# Designing a nanobody against a LytTR family transcriptional regulator

A tyrosine on one of the target's helices is the landmark of this site, with a phenylalanine and a tryptophan nearby and charged side chains around them. The target is a LytTR family transcriptional regulator from Chitinophagaceae, possibly just one domain of it. All structures and outcomes here came from a structural model, so treat them as plausible but untested predictions.

Target sequence: MMTTLMNEKDTKKRTRILVKKGVEYILLKLEDVVFFYTEEKLVFAIDKMKQKYVVDKNLSMLEAGLDNTVFFRANRKYIVNINFVKGYKPYQKVKLIVDMTLPDLNHSIIVSQETAPYFRKWIAEM

Starting nanobody: QVQLVESGGGLVQPGRSLRLSCAASGYTFNNAIVAWYRQAPGKQRELVASIFGNGLTNYADSVKGRFTISRDNGKNTVYLQMNSLKPEDTAVYYCNVRNSDYWGQGTQVTVSS

Computed backbone of the complex, before any changes:
């Protein structure tokens, strides 16, 4: 007889996400995702090799399922991974711009004035 | 389909309390930042309170010490306890998942003698 090991309030964290590149479905390690972003109503993941994949979830659904010690919803367009964040600096006085560890990503990740206090706390508590 | 449903509004006298609820279906709050906004007639919608996924909270200066935001993960519900209500708190109160288009339809709070 098997004993139930249910921890009713906790689920195991996902370590991989199903993504699409062309016709291929790939199980991408979440630790390798630099950020998720939305463009033209599609959602993408960028990995540490700067490869781009399509994700079949919107950012808010992704956010709900991701580990918030690792991933942060920076704005309507971006969810960033702390392990690829170099730092941040002031932007237009009241906002923040996120500096990523990878060069030449060609993405500007801006944190609004309203979200900045949460971002600062998130970074500080790492 | 994501739905946020606010409840708990009503007509109350100044100095009284109300507790608002925001229940989600089709979406699990979990780690999302959830916020309460309010909009009085002829005014822009303003942030009232928000709760971070780790439980940290922030409040507008106008409600600090009177309002408390909280969450109950078991019921997938976020609350706004509103104490010492004033006429200037009269508004429609909306629940929102920050950085999303998910909004409730609002619940009316009227504070009047």
């Amino acid at each position: 007889m098997m004993t139930t090991l249910m921890n009713e309030k906790d689920t195991k964290k996902r370590t991989r996400i199903l993504v699409k590149k062309g016709v291929e479905y790939i199980l991408l390690k979440l630790e390798d995702v630099v950020f998720f972003y939305t463009e033209e109503k599609l959602v993408f993941a960028i990995d540490k090799m700067k490869q781009k994949y399509v994700v079949d979830k919107n950012l808010s659904m992704l956010e709900a399922g991701l580990d918030n010690t690792v991933f942060f919803r920076a704005n309507r367009k971006y969810i960033v991974n702390i392990n690829f964040v170099k730092g941040y600096k002031p932007y237009q006085k009241v906002k923040l711009i996120v500096d990523m560890t990878l060069p030449d990503l060609n993405h500007s990740i801006i944190v609004s004035q309203e979200t900045a206090p949460y971002f600062r706390k998130w970074i500080a508590e790492m | 389909q994501v739905q946020l449903v606010e409840s708990g509004g009503g007509l109350v006298q100044p100095g009284r309390s109300l507790r608002l609820s925001c229940a989600a279906s089709g979406y699990t709050f979990n780690n999302a930042i959830v916020a309460w906004y309010r909009q009085a007639p002829g005014k822009q919608r303003e942030l009232v309170a928000s709760i971070f996924g780790n439980g940290l909270t922030n409040y507008a200066d106008s409600v600090k010490g009177r309002f408390t935001i909280s969450r109950d993960n078991g019921k997938n519900t976020v609350y706004l306890q509103m104490n010492s209500l004033k006429p200037e708190d009269t508004a429609v109160y909306y629940c929102n998942v920050r950085n999303s288009d998910y909004w409730g339809q609002g619940t009316q709070v009227t504070v009047s003698s």

Numbering is sequential along each chain, not by an antibody scheme. Replacements were always in the nanobody, and the partners they touched belong to the target. Initially, CDR1 lay against the target's S60–N68 stretch, CDR2 covered the landmark Y118, and CDR3 reached R73–R76 and E114. This design was the first lead.

## 1. N99R and S100T

In CDR3, N99 rested against the target's R73, N75 and R76, and the backbones of N99 and S100 hydrogen-bonded to R73 and R76, respectively. The predicted outcome was a loss of affinity. No reliable pose emerged, perhaps because another arginine was unwelcome beside two of the target's own.

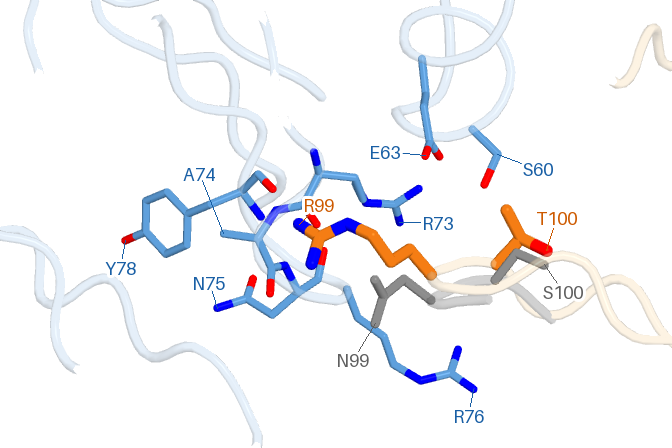
N99R and S100T overlaid on the earlier pose near target R73, N75 and R76, with old side chains gray, new ones orange and target residues blue. In every panel, a dashed line is a polar contact in that particular model; a bond that most other predictions lack is treated as absent in the text.

## 2. S50I and D101W

S50 in CDR2 hydrogen-bonded to the target's Y118, while D101 in CDR3 formed a salt bridge with R76. The pair was predicted to be unfavorable. The model could not place the candidate confidently. Isoleucine lacks the hydroxyl and tryptophan the charge, so either could have been responsible.

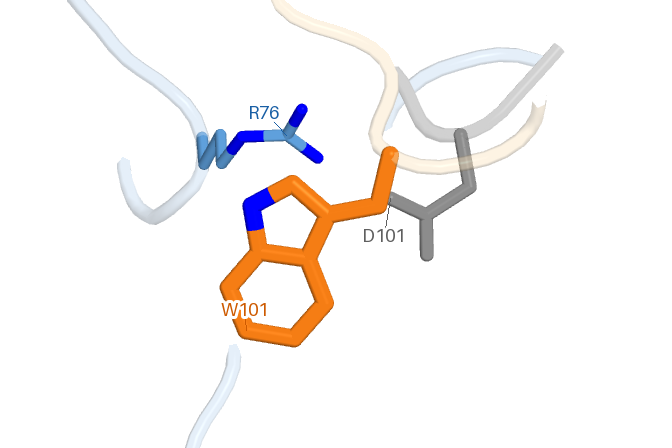
D101W overlaid on the earlier pose beside target R76.

## 3. Y27E and Y102F

Y27 in CDR1 covered the target's S60, M61 and A64 and hydrogen-bonded to the S60 backbone. Y102 touched S60 and hydrogen-bonded to the target's N58. Relative to the current lead, the replacements weakened the modelled association. The pose was uncertain; glutamate probably covered this uncharged patch poorly, and phenylalanine had no hydroxyl to offer.

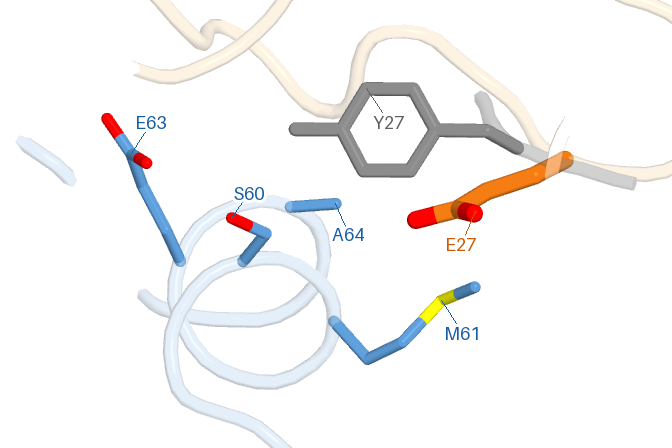
Y27E overlaid on the earlier pose near target S60, M61 and A64.

## 4. S50T and S100L

S50 bonded to the target's Y118, and S100 to R76 through its own backbone. Per the model, binding moved downward, with no dependable pose. Threonine kept a hydroxyl, so added bulk at either position may have been the problem.

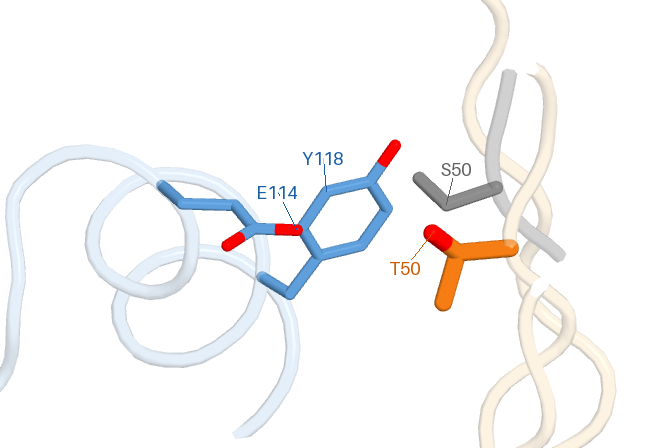
S50T near target E114 and Y118.

## 5. Y27T and D101Y

Y27 lay across the target's S60, M61 and A64, and D101 paired with R76. The prediction was lower affinity. No convincing complex formed, plausibly because threonine covered less surface and tyrosine could not supply a negative charge.

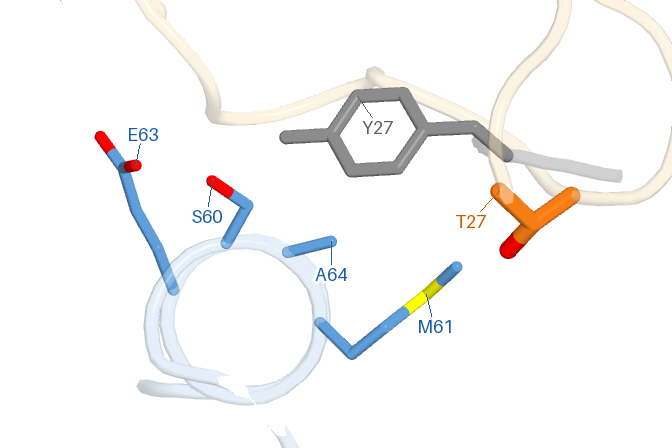
Y27T overlaid on the earlier pose near target S60, M61 and A64.

## 6. I33T and L56R

I33 in CDR1 leaned on the target's Y118, and L56 in CDR2 on K121. The model rated the combination unfavorable and left its placement unresolved. Both replacements reduced nonpolar character, and arginine may also have been repelled by the lysine.

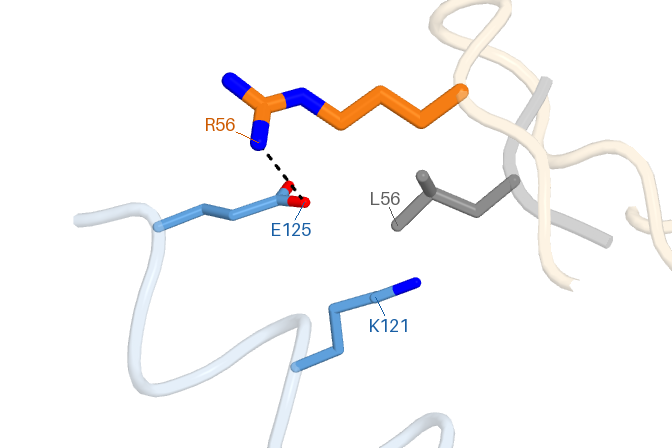
L56R near target K121 and E125.

## 7. T28Y and Y102T

T28 only grazed the target's A64, whereas Y102 contacted S60 and the target's N58. The predicted association was weaker than the current lead's. With no trustworthy pose, I could not distinguish crowding at 28 from lost reach at 102.

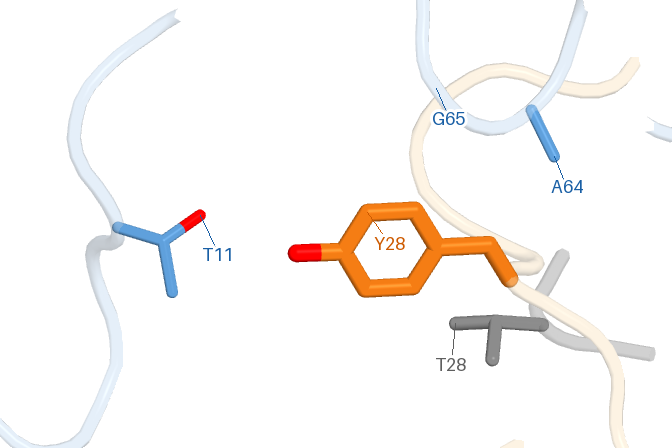
T28Y overlaid on the earlier pose near target A64 and G65.

## 8. S50M and N58I

The nanobody's S50 and N58 both hydrogen-bonded to the target's Y118, and N58 also pressed against it. Computed binding went down, and the candidate found no clear pose. Removing both polar side chains may have left the tyrosine without suitable partners.

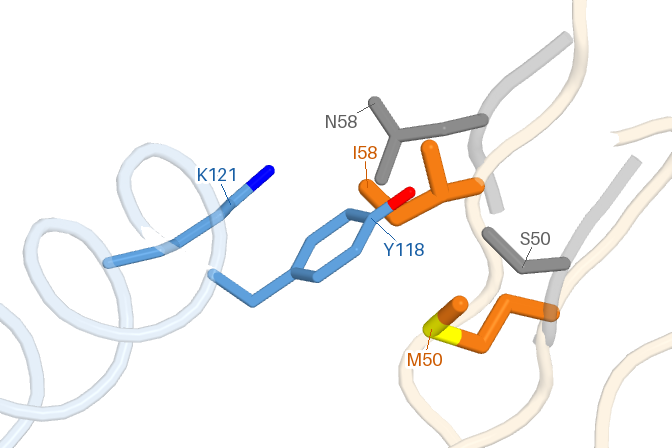
N58I and S50M near target Y118 and K121.

## 9. N54D and N99R

N54 in CDR2 brushed the target's N68 and E125, while N99 nestled against R73, N75 and R76. A loss of affinity was predicted. The pose was again unreliable, and each new charge may have faced a like charge on the target.

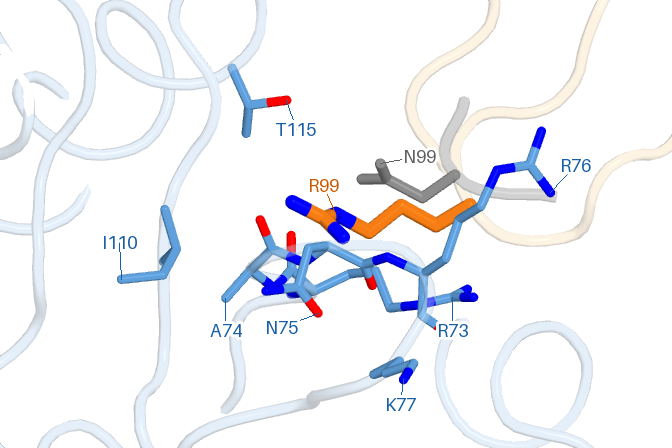
N99R overlaid on the earlier pose near target R73, N75 and R76.

## 10. F52V and N99T

F52 in CDR2 sat against the target's F72, Y118 and W122, and N99 against R73, N75 and R76. This pairing was unfavorable in the model, which settled on no firm pose. Valine was probably too short for the aromatic cluster, though branched threonine could also have disturbed CDR3.

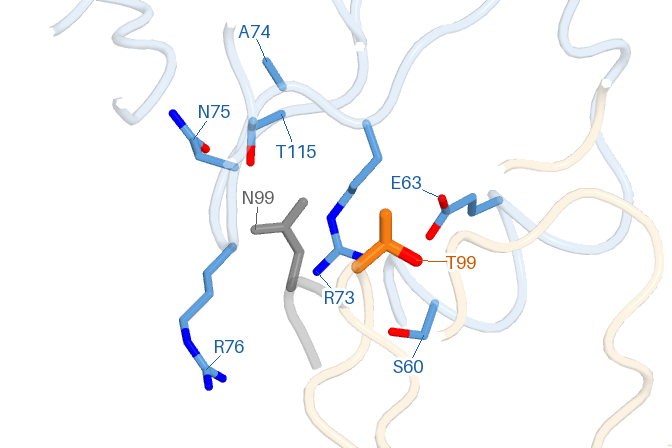
N99T overlaid on the earlier pose near target R73, N75 and R76.

## 11. F52Y and G55S

F52 contacted the target's three aromatics, while G55 had no lasting partner. Together, the replacements greatly strengthened the predicted association, and this candidate became the current lead.

Y52 kept F72 and Y118 but not W122, and S55 made no consistent contact. Elsewhere, the nanobody's N31 gained packing on the target's E63 and hydrogen bonds to the E63 and A64 backbones, while R98 lost its salt bridge to E114. The local contacts did not explain so large a gain; the nanobody may have seated differently.

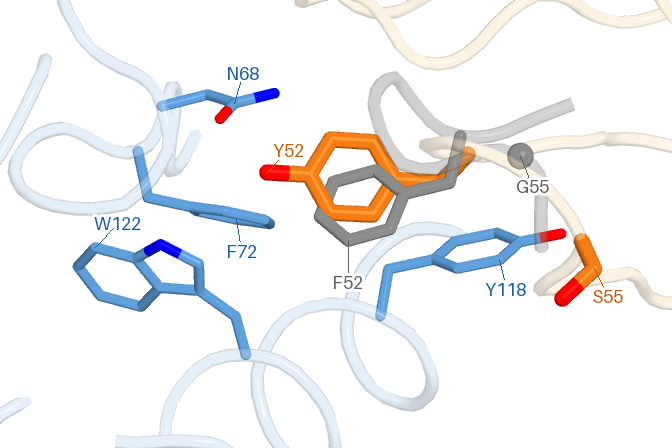
F52Y and G55S, with target N68, F72, Y118 and W122.

## 12. L56W and N58M

In the new lead, L56 touched the target's Y118 and K121, and the nanobody's N58 bonded to Y118 through its backbone. Modelled binding moved upward, and both replacements were carried forward.

W56 spread across Y118, K121, W122 and E125 and added a backbone hydrogen bond to Y118. M58 kept its backbone bond and packed against P117 and Y118. R98 regained its bridge to E114, although Y27 lost contact with A64 and N99 with R76. Broader coverage of the helix probably helped, since an indole can lie against both rings and the aliphatic parts of charged side chains.

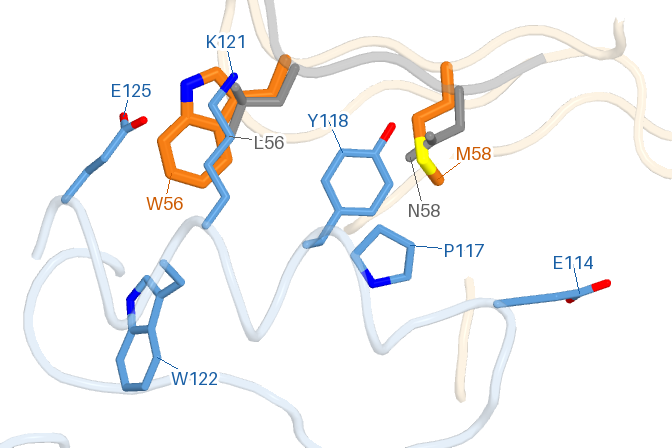
L56W and N58M near target P117, Y118, K121, W122 and E125.

## 13. N54D and W56D

N54 had no persistent contact, while W56 spanned the target's Y118, K121, W122 and E125. The predicted result was reduced affinity.

D54 found no partner. D56 kept Y118 and formed a salt bridge with K121, but lost W122, E125 and the backbone bond. N99 regained R76 but lost a hydrogen bond to T115. The new charge pair apparently could not repay the lost coverage.

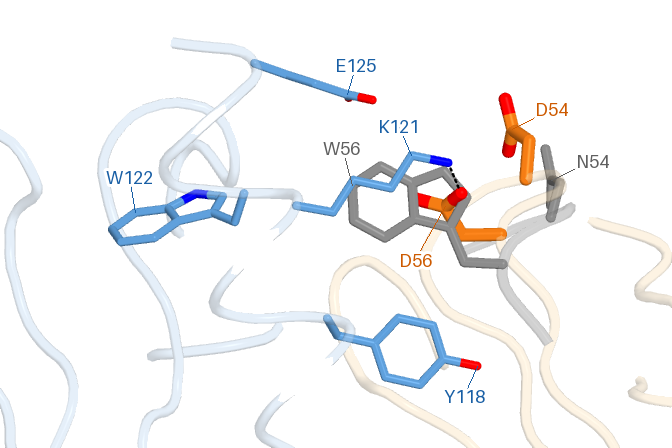
W56D and N54D, with target Y118, K121, W122 and E125.

## 14. Y52F and W56N

Y52 rested on the target's F72 and Y118, with W56 covering the adjoining helix face. The model judged these replacements strongly unfavorable.

F52 retained only Y118, and N56 merely touched K121 and hydrogen-bonded to E125. N31 lost E63 and S50 its backbone bond to Y118, although Y27 and R98 gained contacts. Thinner packing over the aromatic cluster was a likely cause, but the two effects could not be separated.

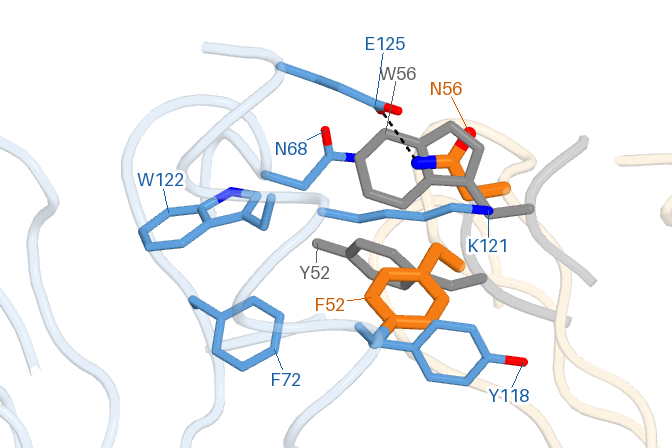
W56N and Y52F near target F72, Y118, K121, W122 and E125.

## 15. Y52I and D101M

Y52 contacted the target's F72 and Y118, and D101 held the bridge to R76. Against the current lead, the expected association weakened sharply, and no credible pose remained. Nonpolar bulk probably substituted for neither the ring nor the charge.

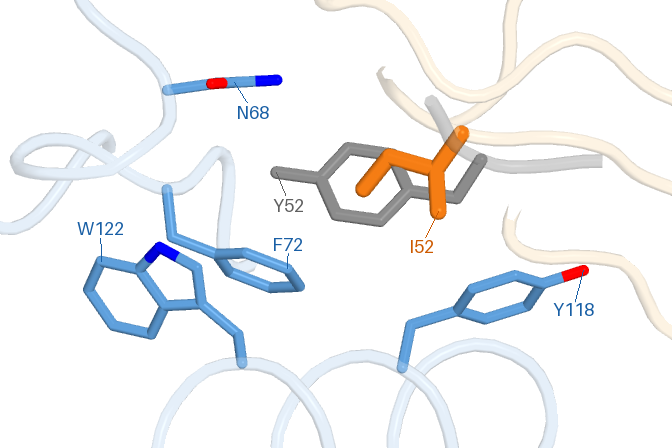
Y52I near target F72, Y118 and W122.

## 16. M58N and R98M

M58 packed against the target's P117 and Y118 and bonded to Y118 through its backbone. R98 in CDR3 formed a salt bridge with E114. Predicted binding rose, making this the current lead.

The restored N58 kept just the backbone bond, while M98 lay against E114 and T115. Y27 and N31 picked up packing on A64 and N99 on R76, though N31 stopped packing on E63. An exposed salt bridge may have been worth less than a snug neutral side chain. The result also suggested that tryptophan, more than methionine, had driven candidate 12's gain.

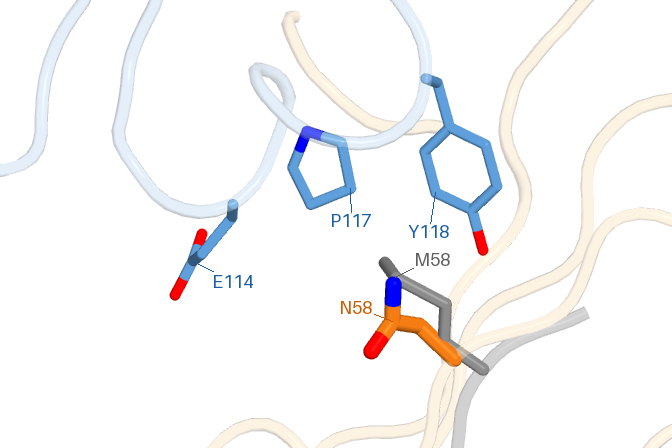
M58N near target E114, P117 and Y118.

## 17. I51L and N99P

I51 scarcely reached the target's Y118. N99 contacted R73, N75 and R76, hydrogen-bonding to T115 and, through its backbone, to R73. The prediction was a large loss of affinity, without a well-defined pose. Proline lacks asparagine's amide and a backbone NH, and may have distorted the loop.

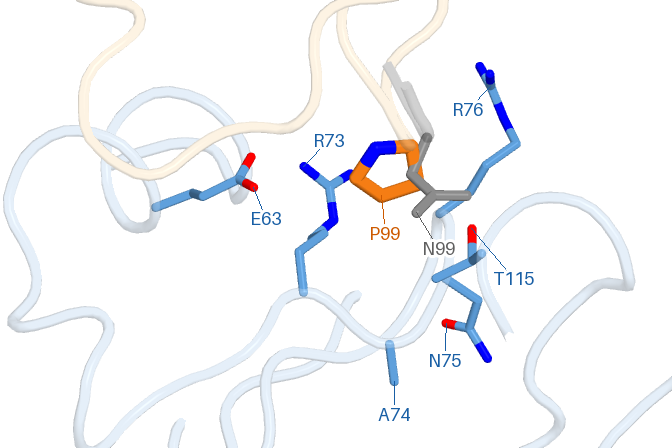
N99P overlaid on the earlier pose near target R73, N75, R76 and T115.

## 18. Y27S and Y52N

Y27 covered the target's S60, M61 and A64, and Y52 met F72 and Y118. This combination was computed to be highly unfavorable. The nanobody could not be placed with confidence, presumably because two separate patches had each lost a ring.

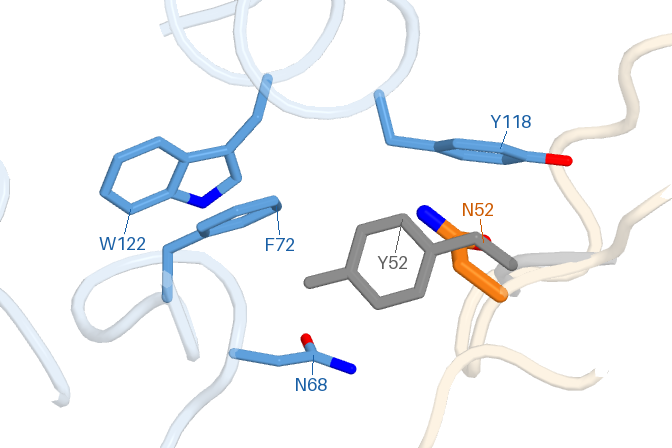
Y52N near target F72, Y118 and W122.

## 19. A32P and Y52N

A32 in CDR1 just skimmed the target's E63, while Y52 engaged F72 and Y118. The modelled association became far weaker than the current lead's.

P32 still only skimmed E63, and N52 kept Y118 but lost F72. W56 stopped packing on Y118 and W122, and N31 on A64. The ring at 52 may have supported its neighbors, although proline could also have shifted CDR1.

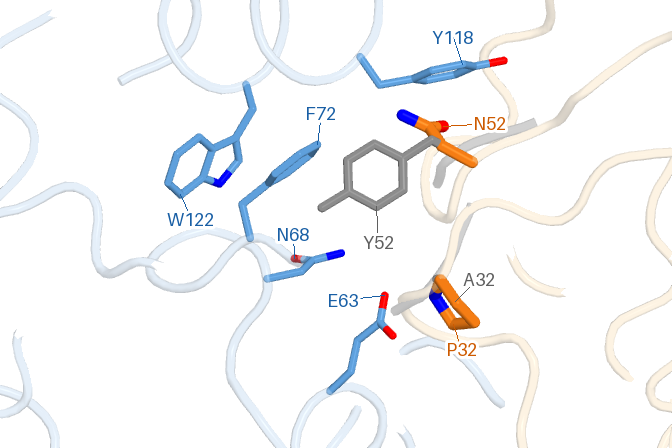
Y52N and A32P near target E63, F72, Y118 and W122.

## What the target wants from a binder

Candidate 16 was the best overall, carrying F52Y, G55S, L56W and R98M. It was predicted to bind far better than the starting design, with a confidently modelled interface.

Final nanobody: QVQLVESGGGLVQPGRSLRLSCAASGYTFNNAIVAWYRQAPGKQRELVASIYGNSWTNYADSVKGRFTISRDNGKNTVYLQMNSLKPEDTAVYYCNVMNSDYWGQGTQVTVSS

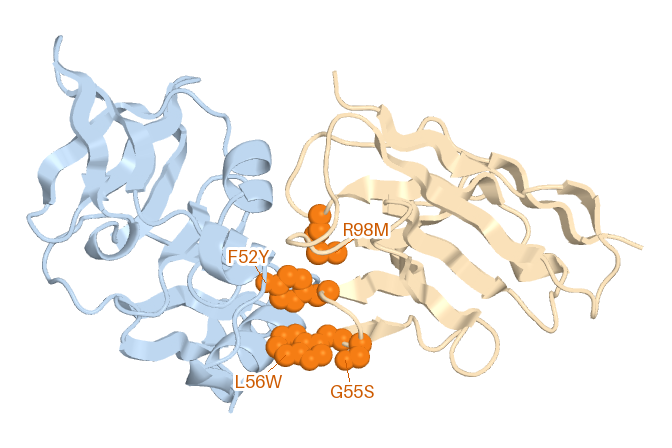
The final complex, with the target pale blue, the nanobody pale orange and side chains that differ from the start as orange spheres.

Every candidate carried two replacements, so preferences at single positions are inferences. Around the target's Y118, the predictions favored tyrosine at nanobody position 52 to meet F72, and tryptophan at 56 to cover K121, W122 and E125. Small, polar S50 and nonpolar I33 completed that patch, while both asparagine and methionine at 58 preserved the backbone bond.

In CDR3, they favored keeping N99 and S100 against the target's R73–R76 stretch and D101 opposite R76. Methionine suited position 98 beside the target's E114, which framework residues Y37 and L47 also contacted. Along the target's S60–N68 stretch, the favored design kept Y27 and Y102 for packing and N31 for hydrogen bonds.

The predictions argued against losing the rings at 27, 52 or 56, enlarging S50, removing the charge at 101, or putting arginine, threonine or proline at 99. At 56 and 98, designs with close packing were favored over those offering a salt bridge.